Biochemist: The target is nucleoside 2-deoxyribosyltransferase from a marine sediment metagenome.

Its sequence: MNIYLAGRFSTGHRLRVIRRQLEDLGHVVTSTWLDESSSLSFEKLTDDERRRFAARDLVDVRRSQILALDLLLPPSRGGCEVEFGFALSSPRYKTTYIVGAPRNIFHFLAAKTFGTWEELICHVKKQTLQRQQ

The starting minibinder: SEALAEYLINNVDKDDVLKLFQASLPIFKQFAKGGYVSPEKVLQLEVFIDMYDDANKKGKNTDDLIRDTVDLIFELIGEYIRSKAARNQ

Computed backbone of the complex, before any changes:
Amino acid sequence: MNIYLAGRFSTGHRLRVIRRQLEDLGHVVTSTWLDESSSLSFEKLTDDERRRFAARDLVDVRRSQILALDLLLPPSRGGCEVEFGFALSSPRYKTTYIVGAPRNIFHFLAAKTFGTWEELICHVKKQTLQRQQ
Amino acid sequence: SEALAEYLINNVDKDDVLKLFQASLPIFKQFAKGGYVSPEKVLQLEVFIDMYDDANKKGKNTDDLIRDTVDLIFELIGEYIRSKAARNQ
């Protein structure tokens, strides 16, 4: 399964660990933003670079069957919320998960909410085994 | 759009598929300038084409990228047709 990990930029170190765990289970993590240097701050980018990064992140979401949104920290600029909304509106169905507490009415449209990343990984692992019968 | 993607995957050289995708991009850029299609979707098309080029150069499997790129091209064609019909009223 292709999985997009969404979250505020400061959660990148946690989500790279999660990426490795999902990859060990045979999944593909499409989130290119996890490989970006912290030196690529919003304030230092040109508008064309901002547009290109936004489009790339949305392409990564389009390629996924699952979007998992990290809400364990308060939102920052809200880019991950846009990605969540993009996944919900996709003409091809995408399963949306949340890790953490829902904070607005749109978060209640997620297919499932988990208290921890461990719970989400366990859930995904169980579904993979059941599909294999 | 699925039929075209499968044809390209099975019957067309990967370098020629890239040329076809690259040739489409300036057409859709002109449509976006005219207000017929979403400029952000045209930028997504450009990103897909760049991903395809990179995957092809590295000898990686390109089948899903072809499917996704063709799908987006058909979305853009649909936007153009709808926008043109609305302006003719």
């Amino acid at each position: 399964m292709n999985i997009y990990l969404a979250g505020r930029f400061s959660t990148g170190h946690r989500l790279r660990v999660i990426r490795r765990q999902l990859e060990d289970l045979g999944h593909v993590v499409t989130s290119t933003w996890l490989d970006e240097s912290s030196s690529l701050s919003f304030e230092k980018l040109t508008d064309d670079e901002r547009r290109r990064f936004a489009a790339r992140d949305l392409v990564d979401v389009r390629r996924s069957q699952i979007l998992a949104l990290d809400l364990l920290l308060p939102p920052s600029r809200g880019g991950c919320e846009v990605e969540f909304g993009f996944a919900l509106s996709s003409p091809r169905y995408k399963t949306t998960y949340i890790v953490g507490a829902p904070r607005n009415i749109f978060h209640f449209l997620a297919a499932k909410t988990f208290g921890t990343w461990e719970e989400l990984i366990c859930h995904v692992k169980k579904q993979t085994l059941q599909r294999q019968q | 759009s699925e039929a075209l993607a499968e044809y390209l995957i099975n019957n067309v050289d990967k370098d020629d598929v890239l040329k076809l995708f690259q040739a489409s991009l300036p057409i859709f850029k002109q449509f976006a300038k005219g207000g017929y299609v979403s400029p952000e979707k045209v930028l997504q098309l450009e990103v897909f084409i760049d991903m395809y080029d990179d995957a092809n150069k590295k000898g990686k499997n390109t089948d899903d990228l072809i499917r996704d790129t063709v799908d987006l091209i058909f979305e853009l064609i649909g936007e153009y047709i709808r926008s043109k019909a609305a302006r003719n009223q």

Structural biologist: Every structure and binding outcome we discuss is computed, not measured.

Biochemist: In the first round, is binding diminished by the binder mutations Gln44Phe and Leu72Gln?

Structural biologist: Yes, predicted binding is diminished. Gln44, on helix 3, rests against target Ala55 and Val59, while Leu72, on helix 4, grazes target Arg62. The variant has no reliable placement, and neither mutation can be blamed alone.

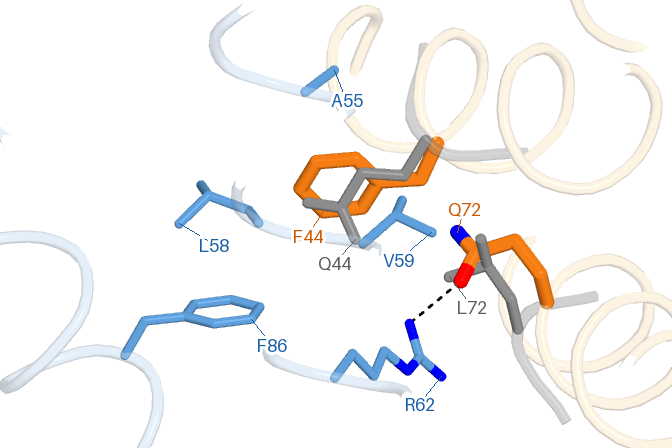
Gln44Phe and Leu72Gln near target Ala55, Val59 and Arg62, with old side chains gray, new ones orange and target residues blue. Only one of the repeated predictions is pictured each time, with dashes for its possible hydrogen bonds; only those that persist from model to model count as bonds in the text.

Biochemist: Does Leu43Tyr outperform the parent sequence, meaning the best design so far?

Structural biologist: No, it is predicted to bind far worse. Leu43, on helix 3, nestles against target Arg51, Arg52 and Ala55. With tyrosine, no convincing complex emerges, perhaps because the ring is too bulky.

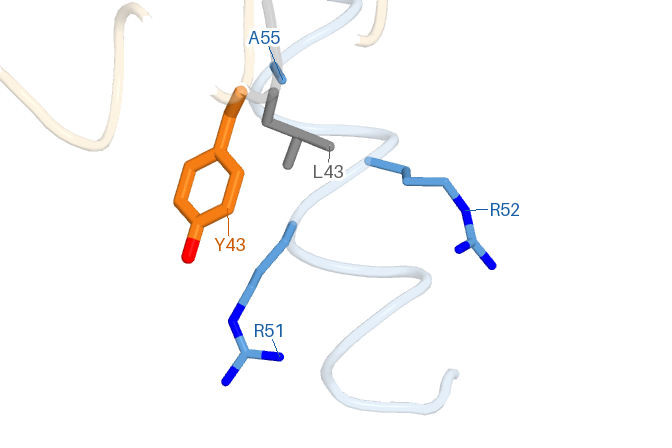
Leu43Tyr beside target Arg51, Arg52 and Ala55.

Biochemist: What would you expect from Asp68Phe?

Structural biologist: Expect stronger binding, so it enters the parent sequence. This helix 4 position trades a salt bridge with target Arg92 for packing against target Arg63, whose hydrocarbon stem and flat tip plausibly suit a ring. Binder Glu2 now pairs with Arg92, while binder Phe48 leaves Arg63.

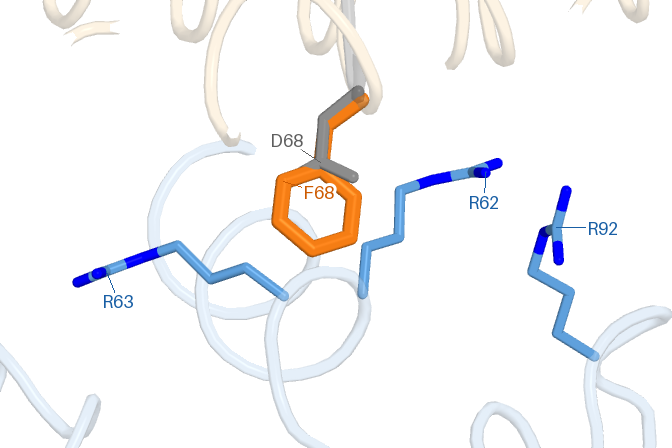
Asp68Phe with target Arg62, Arg63 and Arg92.

Biochemist: Are Phe48Leu, Met51Gly and Glu75Lys together an improvement?

Structural biologist: No, they are a large predicted step backward, with no dependable pose. In the parent sequence, Phe48 covers target Val59 and Arg62, Met51 meets target Arg63, and Glu75 pairs with Arg62. Lost packing, a helix loosened by glycine and repulsion from lysine could all contribute.

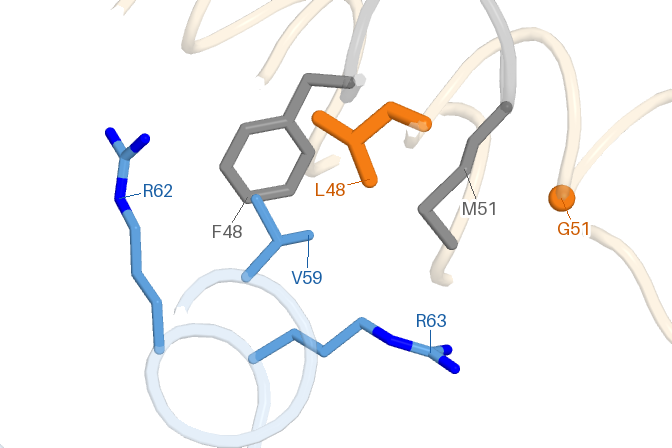
Phe48Leu and Met51Gly near target Val59, Arg62 and Arg63.

Biochemist: Do Asp71Pro and Glu75Asp diminish binding?

Structural biologist: Yes, sharply, in the prediction. The original helix 4 acids form salt bridges with target Arg92 and Arg62, respectively, and the variant cannot be placed reliably. Proline may disrupt the helix, and the shorter aspartate may not reach its partner.

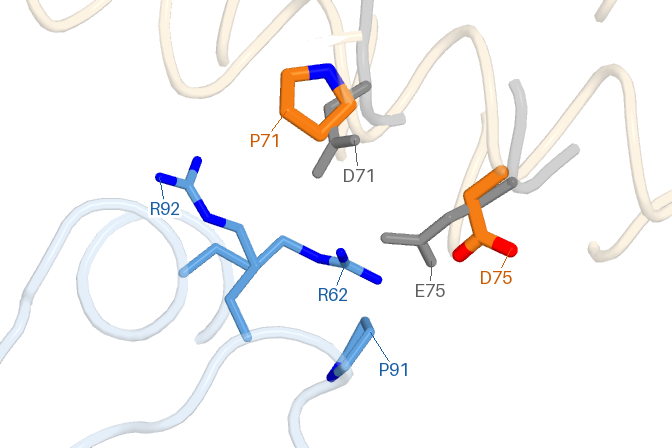
Asp71Pro and Glu75Asp with target Arg62, Pro91 and Arg92.

Biochemist: Is it fair to say Glu2Asp with Asp64Gln outperforms the parent sequence?

Structural biologist: It is; modelled binding improves, and both are kept. Asp2, on helix 1, preserves the salt bridge to target Arg92. Position 64, on helix 4, previously lacked a steady partner and now brushes target Asn2. These small differences don't clearly explain the gain.

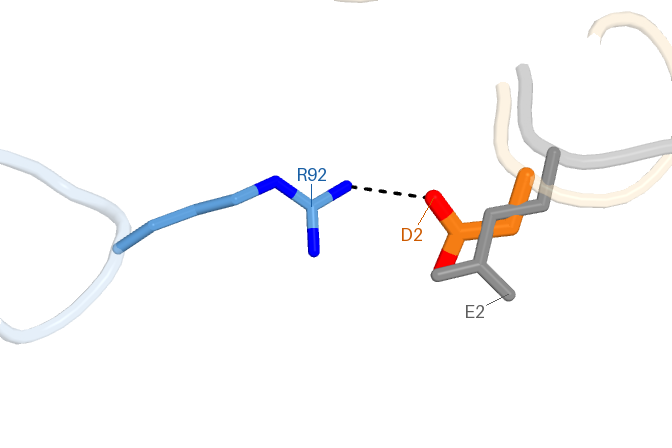
Glu2Asp beside target Arg92.

Biochemist: What should happen with Asp2Arg, Val47Ala and Phe68Leu?

Structural biologist: Expect much weaker binding, with no trustworthy pose. Arginine would put a positive charge where Asp2 pairs with target Arg92. Val47, on helix 3, lies against target Arg52, Ala55, Arg56 and Val59, and Phe68 against target Arg62 and Arg63, so shrinking them probably costs packing too.

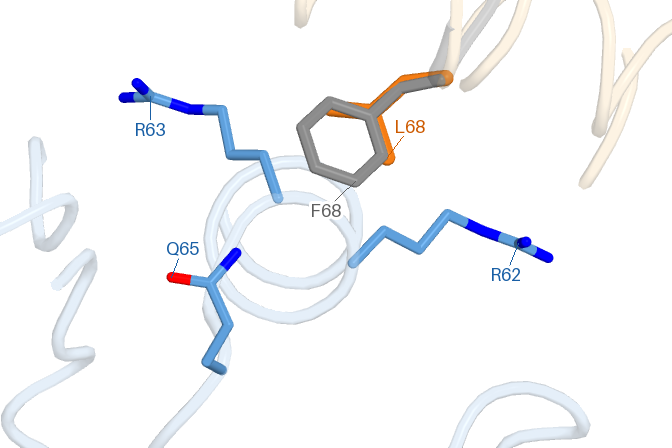
Phe68Leu, laid onto the earlier design's pose, near target Arg62, Arg63 and Gln65.

Biochemist: Is Glu40Ser with Met51Tyr an improvement?

Structural biologist: Yes, a predicted improvement, and both carry forward. Position 40 has no lasting target contact either way. Met51 leaned on target Arg63; tyrosine keeps that contact, reaches target Val59 and hydrogen-bonds to target Thr32 and Asp60. A hydroxyl-bearing ring seems suited to this partly polar patch, although the round doesn't separate the mutations.

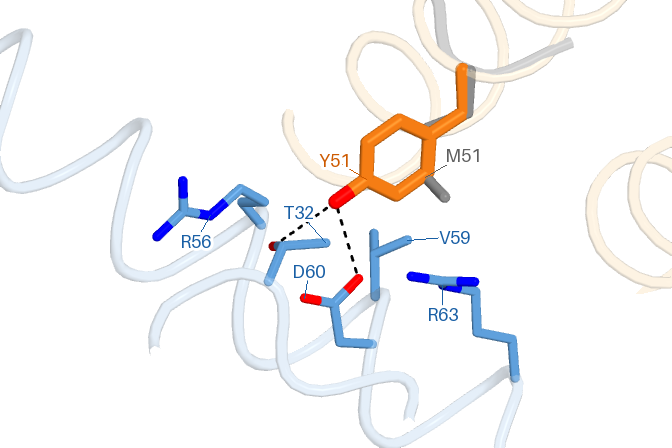
Met51Tyr among target Thr32, Val59, Asp60 and Arg63.

Biochemist: Is binding diminished in the Gln44Val variant?

Structural biologist: Yes, predicted binding falls steeply. Gln44 now lies along target Ala55, Leu58 and Val59 and hydrogen-bonds to target Arg62. Valine is shorter, lacks the amide and favors helices less, which may explain why no clear pose remains.

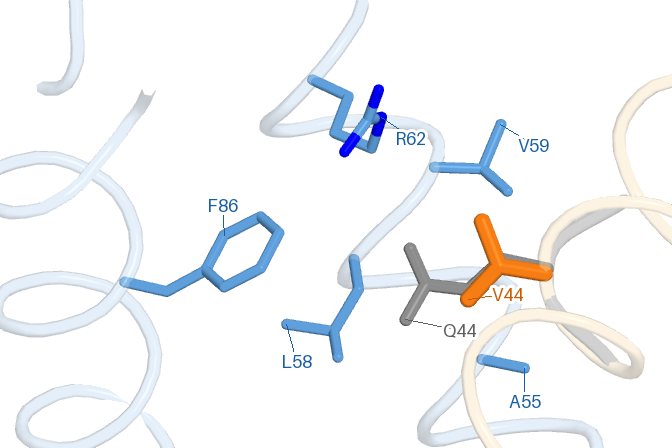
Gln44Val near target Ala55, Leu58, Val59 and Arg62.

Biochemist: Would Asp71Gln with Leu72Gln outperform the parent sequence?

Structural biologist: No, it is predicted to underperform badly. Gln72 turns a glancing contact with target Arg62 into a hydrogen bond, but Gln71 only skims target Arg62 and Arg92. Binder positions 71 and 2 both lose their salt bridges to Arg92, and binder Gln44 leaves target Leu58. Those losses apparently outweigh the new bond.

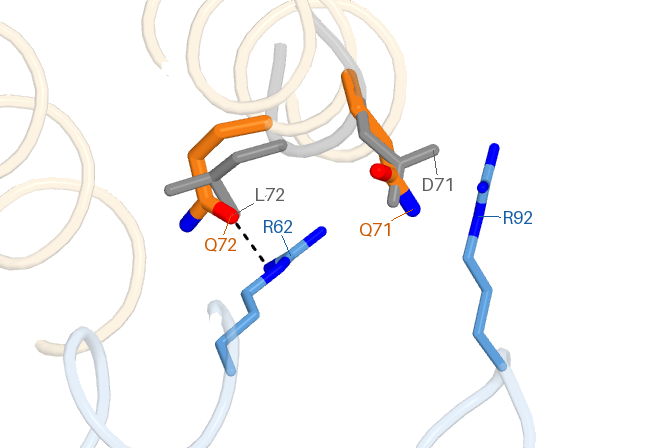
Asp71Gln and Leu72Gln with target Arg62 and Arg92.

Biochemist: What would you expect if Phe48Tyr were applied?

Structural biologist: Expect weaker binding. Either ring sits against target Val59 and Arg62, so the contacts don't explain the decline.

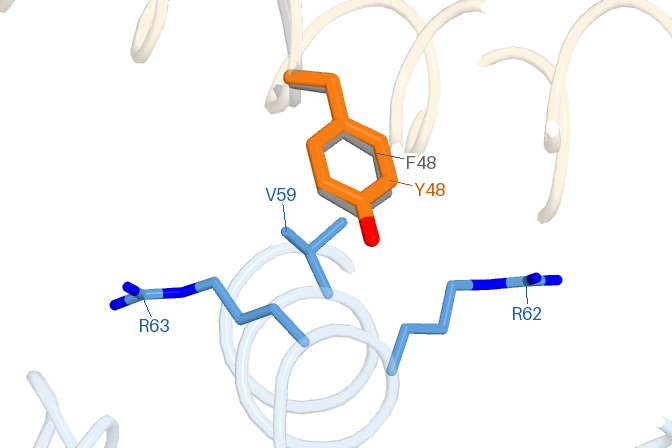
Phe48Tyr beside target Val59, Arg62 and Arg63.

Biochemist: Do Gln30Glu, Lys41Leu and Phe48Met improve on the parent sequence?

Structural biologist: No, predicted binding is on par, so they aren't kept. Position 30, on helix 2, has no steady target contact. Leu41 removes a positive charge near target Arg62, and Met48 adds target Arg63 to phenylalanine's contacts. Binder Leu72 settles against Arg62, while binder Val47 leaves target Ala55. The changes may be minor or may cancel.

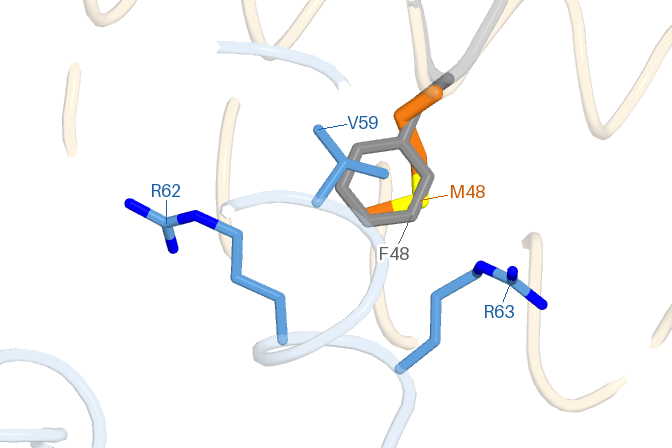
Phe48Met with target Val59, Arg62 and Arg63.

Biochemist: Is binding diminished with Phe48Val, Tyr51His and Phe68Ser?

Structural biologist: Yes, the modelled loss is large. Val48 holds only target Val59, His51 lacks the hydrogen bonds to target Thr32 and Asp60, and Ser68 scarcely reaches target Arg62 and Arg63. New packing by binder Gln64 and Leu72 seemingly cannot make up for shrinking these aromatic side chains.

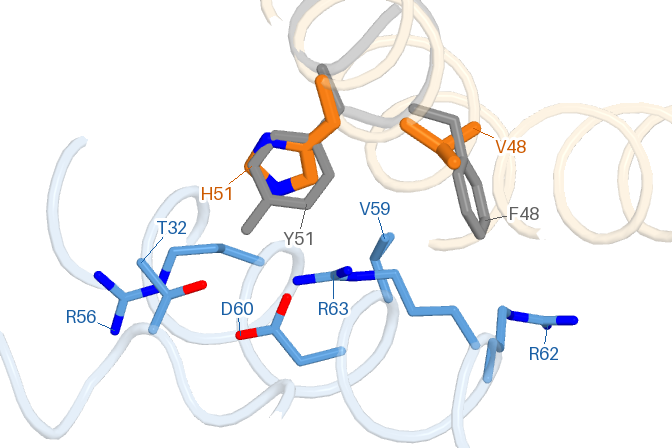
Tyr51His and Phe48Val near target Thr32, Val59, Asp60 and Arg62.

Biochemist: Can we say Tyr51Val with Glu75Gln outperforms the parent sequence?

Structural biologist: No, computed binding is far weaker, and the placement is uncertain. Valine cannot make tyrosine's side-chain hydrogen bonds, and neutral glutamine cannot form the salt bridge to target Arg62. Either loss could matter.

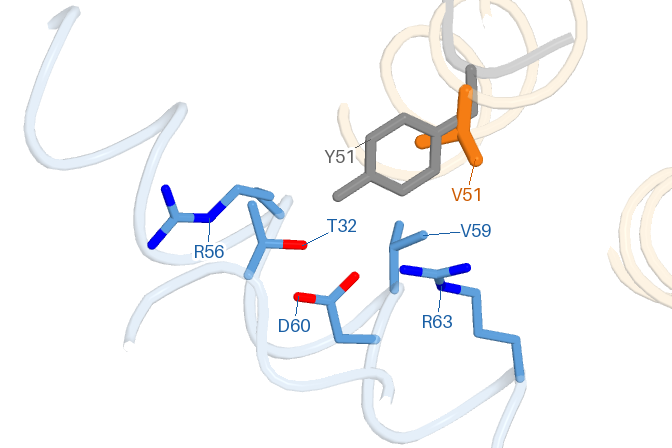
Tyr51Val among target Thr32, Val59, Asp60 and Arg63.

Biochemist: What do you expect from Phe48Gly?

Structural biologist: Expect weaker binding. Position 48 loses its hold on target Val59 and Arg62, although binder Phe68 picks up Val59. Binder Asp2 also loses target Arg92, and binder Gln44 loses target Leu58 and its hydrogen bond to Arg62. This suggests that a side chain at 48 steadies the wider interface.

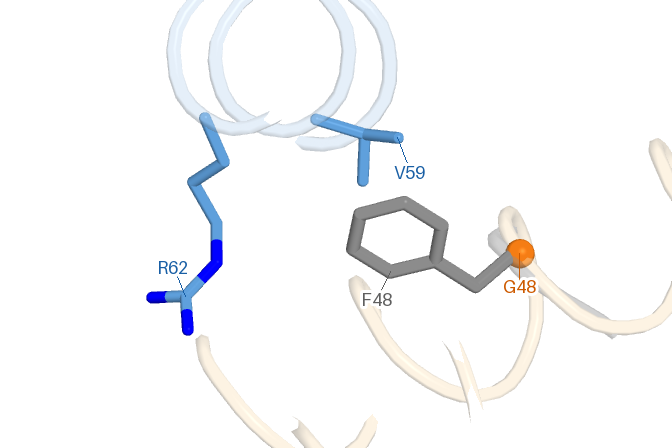
Phe48Gly beside target Val59 and Arg62.

Biochemist: Is the variant with Pro26Ala, Phe48Met and Arg67Gly an improvement?

Structural biologist: Yes, it is predicted to bind better, and all are kept. Met48 again adds target Arg63 to Val59 and Arg62. Binder Gln64 hydrogen-bonds to target Asn2, binder Leu72 meets Arg62, and binder Val47 leaves target Ala55. Positions 26 and 67, on helices 2 and 4, have no steady target contact before or after, but might influence the fold or overall charge. Phe48Met also appeared in a round with no gain, so it cannot take the credit alone.

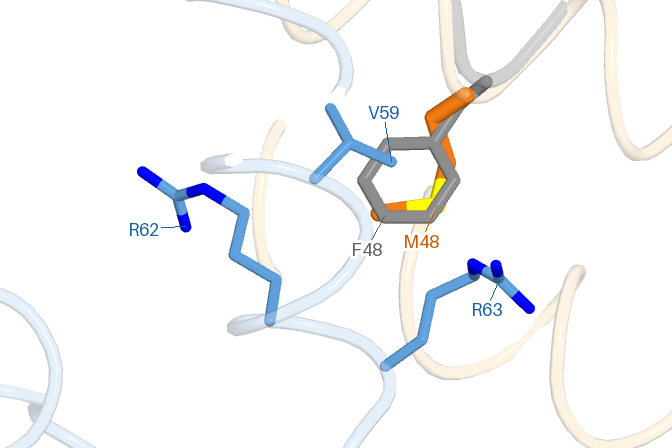
Phe48Met near target Val59, Arg62 and Arg63.

Biochemist: Which design is best overall?

Structural biologist: This last one, with a confidently modelled interface and far better predicted binding than the start. It carries Glu2Asp, Pro26Ala, Glu40Ser, Phe48Met, Met51Tyr, Asp64Gln, Arg67Gly and Asp68Phe.

Its sequence: SDALAEYLINNVDKDDVLKLFQASLAIFKQFAKGGYVSPSKVLQLEVMIDYYDDANKKGKNTDQLIGFTVDLIFELIGEYIRSKAARNQ

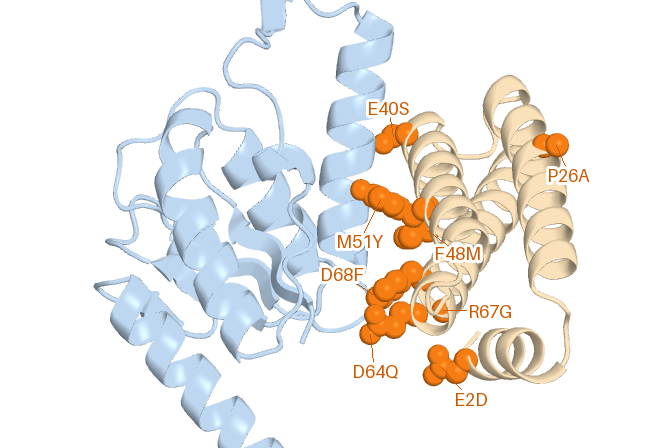
The whole complex, with the target pale blue, the binder pale orange and side chains that differ from the start as orange spheres.

Biochemist: What does this target want from a binder?

Structural biologist: The predictions favor packing against the target's Ala55, Val59 and surrounding arginines, combined with acidic partners for several of those arginines. On binder helix 3, that means leucine at 43, glutamine at 44 for packing and hydrogen bonding, valine at 47, methionine or phenylalanine at 48, and tyrosine at 51 reaching target Asp60. Helix 4 contributes an aromatic ring at 68, leucine at 72 and a hydrogen-bonding glutamine at 64. Among the binder's acids, Asp2 and Asp71 pair with target Arg92, Glu75 with target Arg62, and Asp50, never varied, with target Arg52.

Single mutations argue against tyrosine at 43, valine at 44, and tyrosine or glycine at 48. Less directly, since these mutations came in groups, the predictions disfavor shrinking 47, 51 or 68, putting proline in helix 4, and neutralizing or reversing the acids at 2, 71 and 75.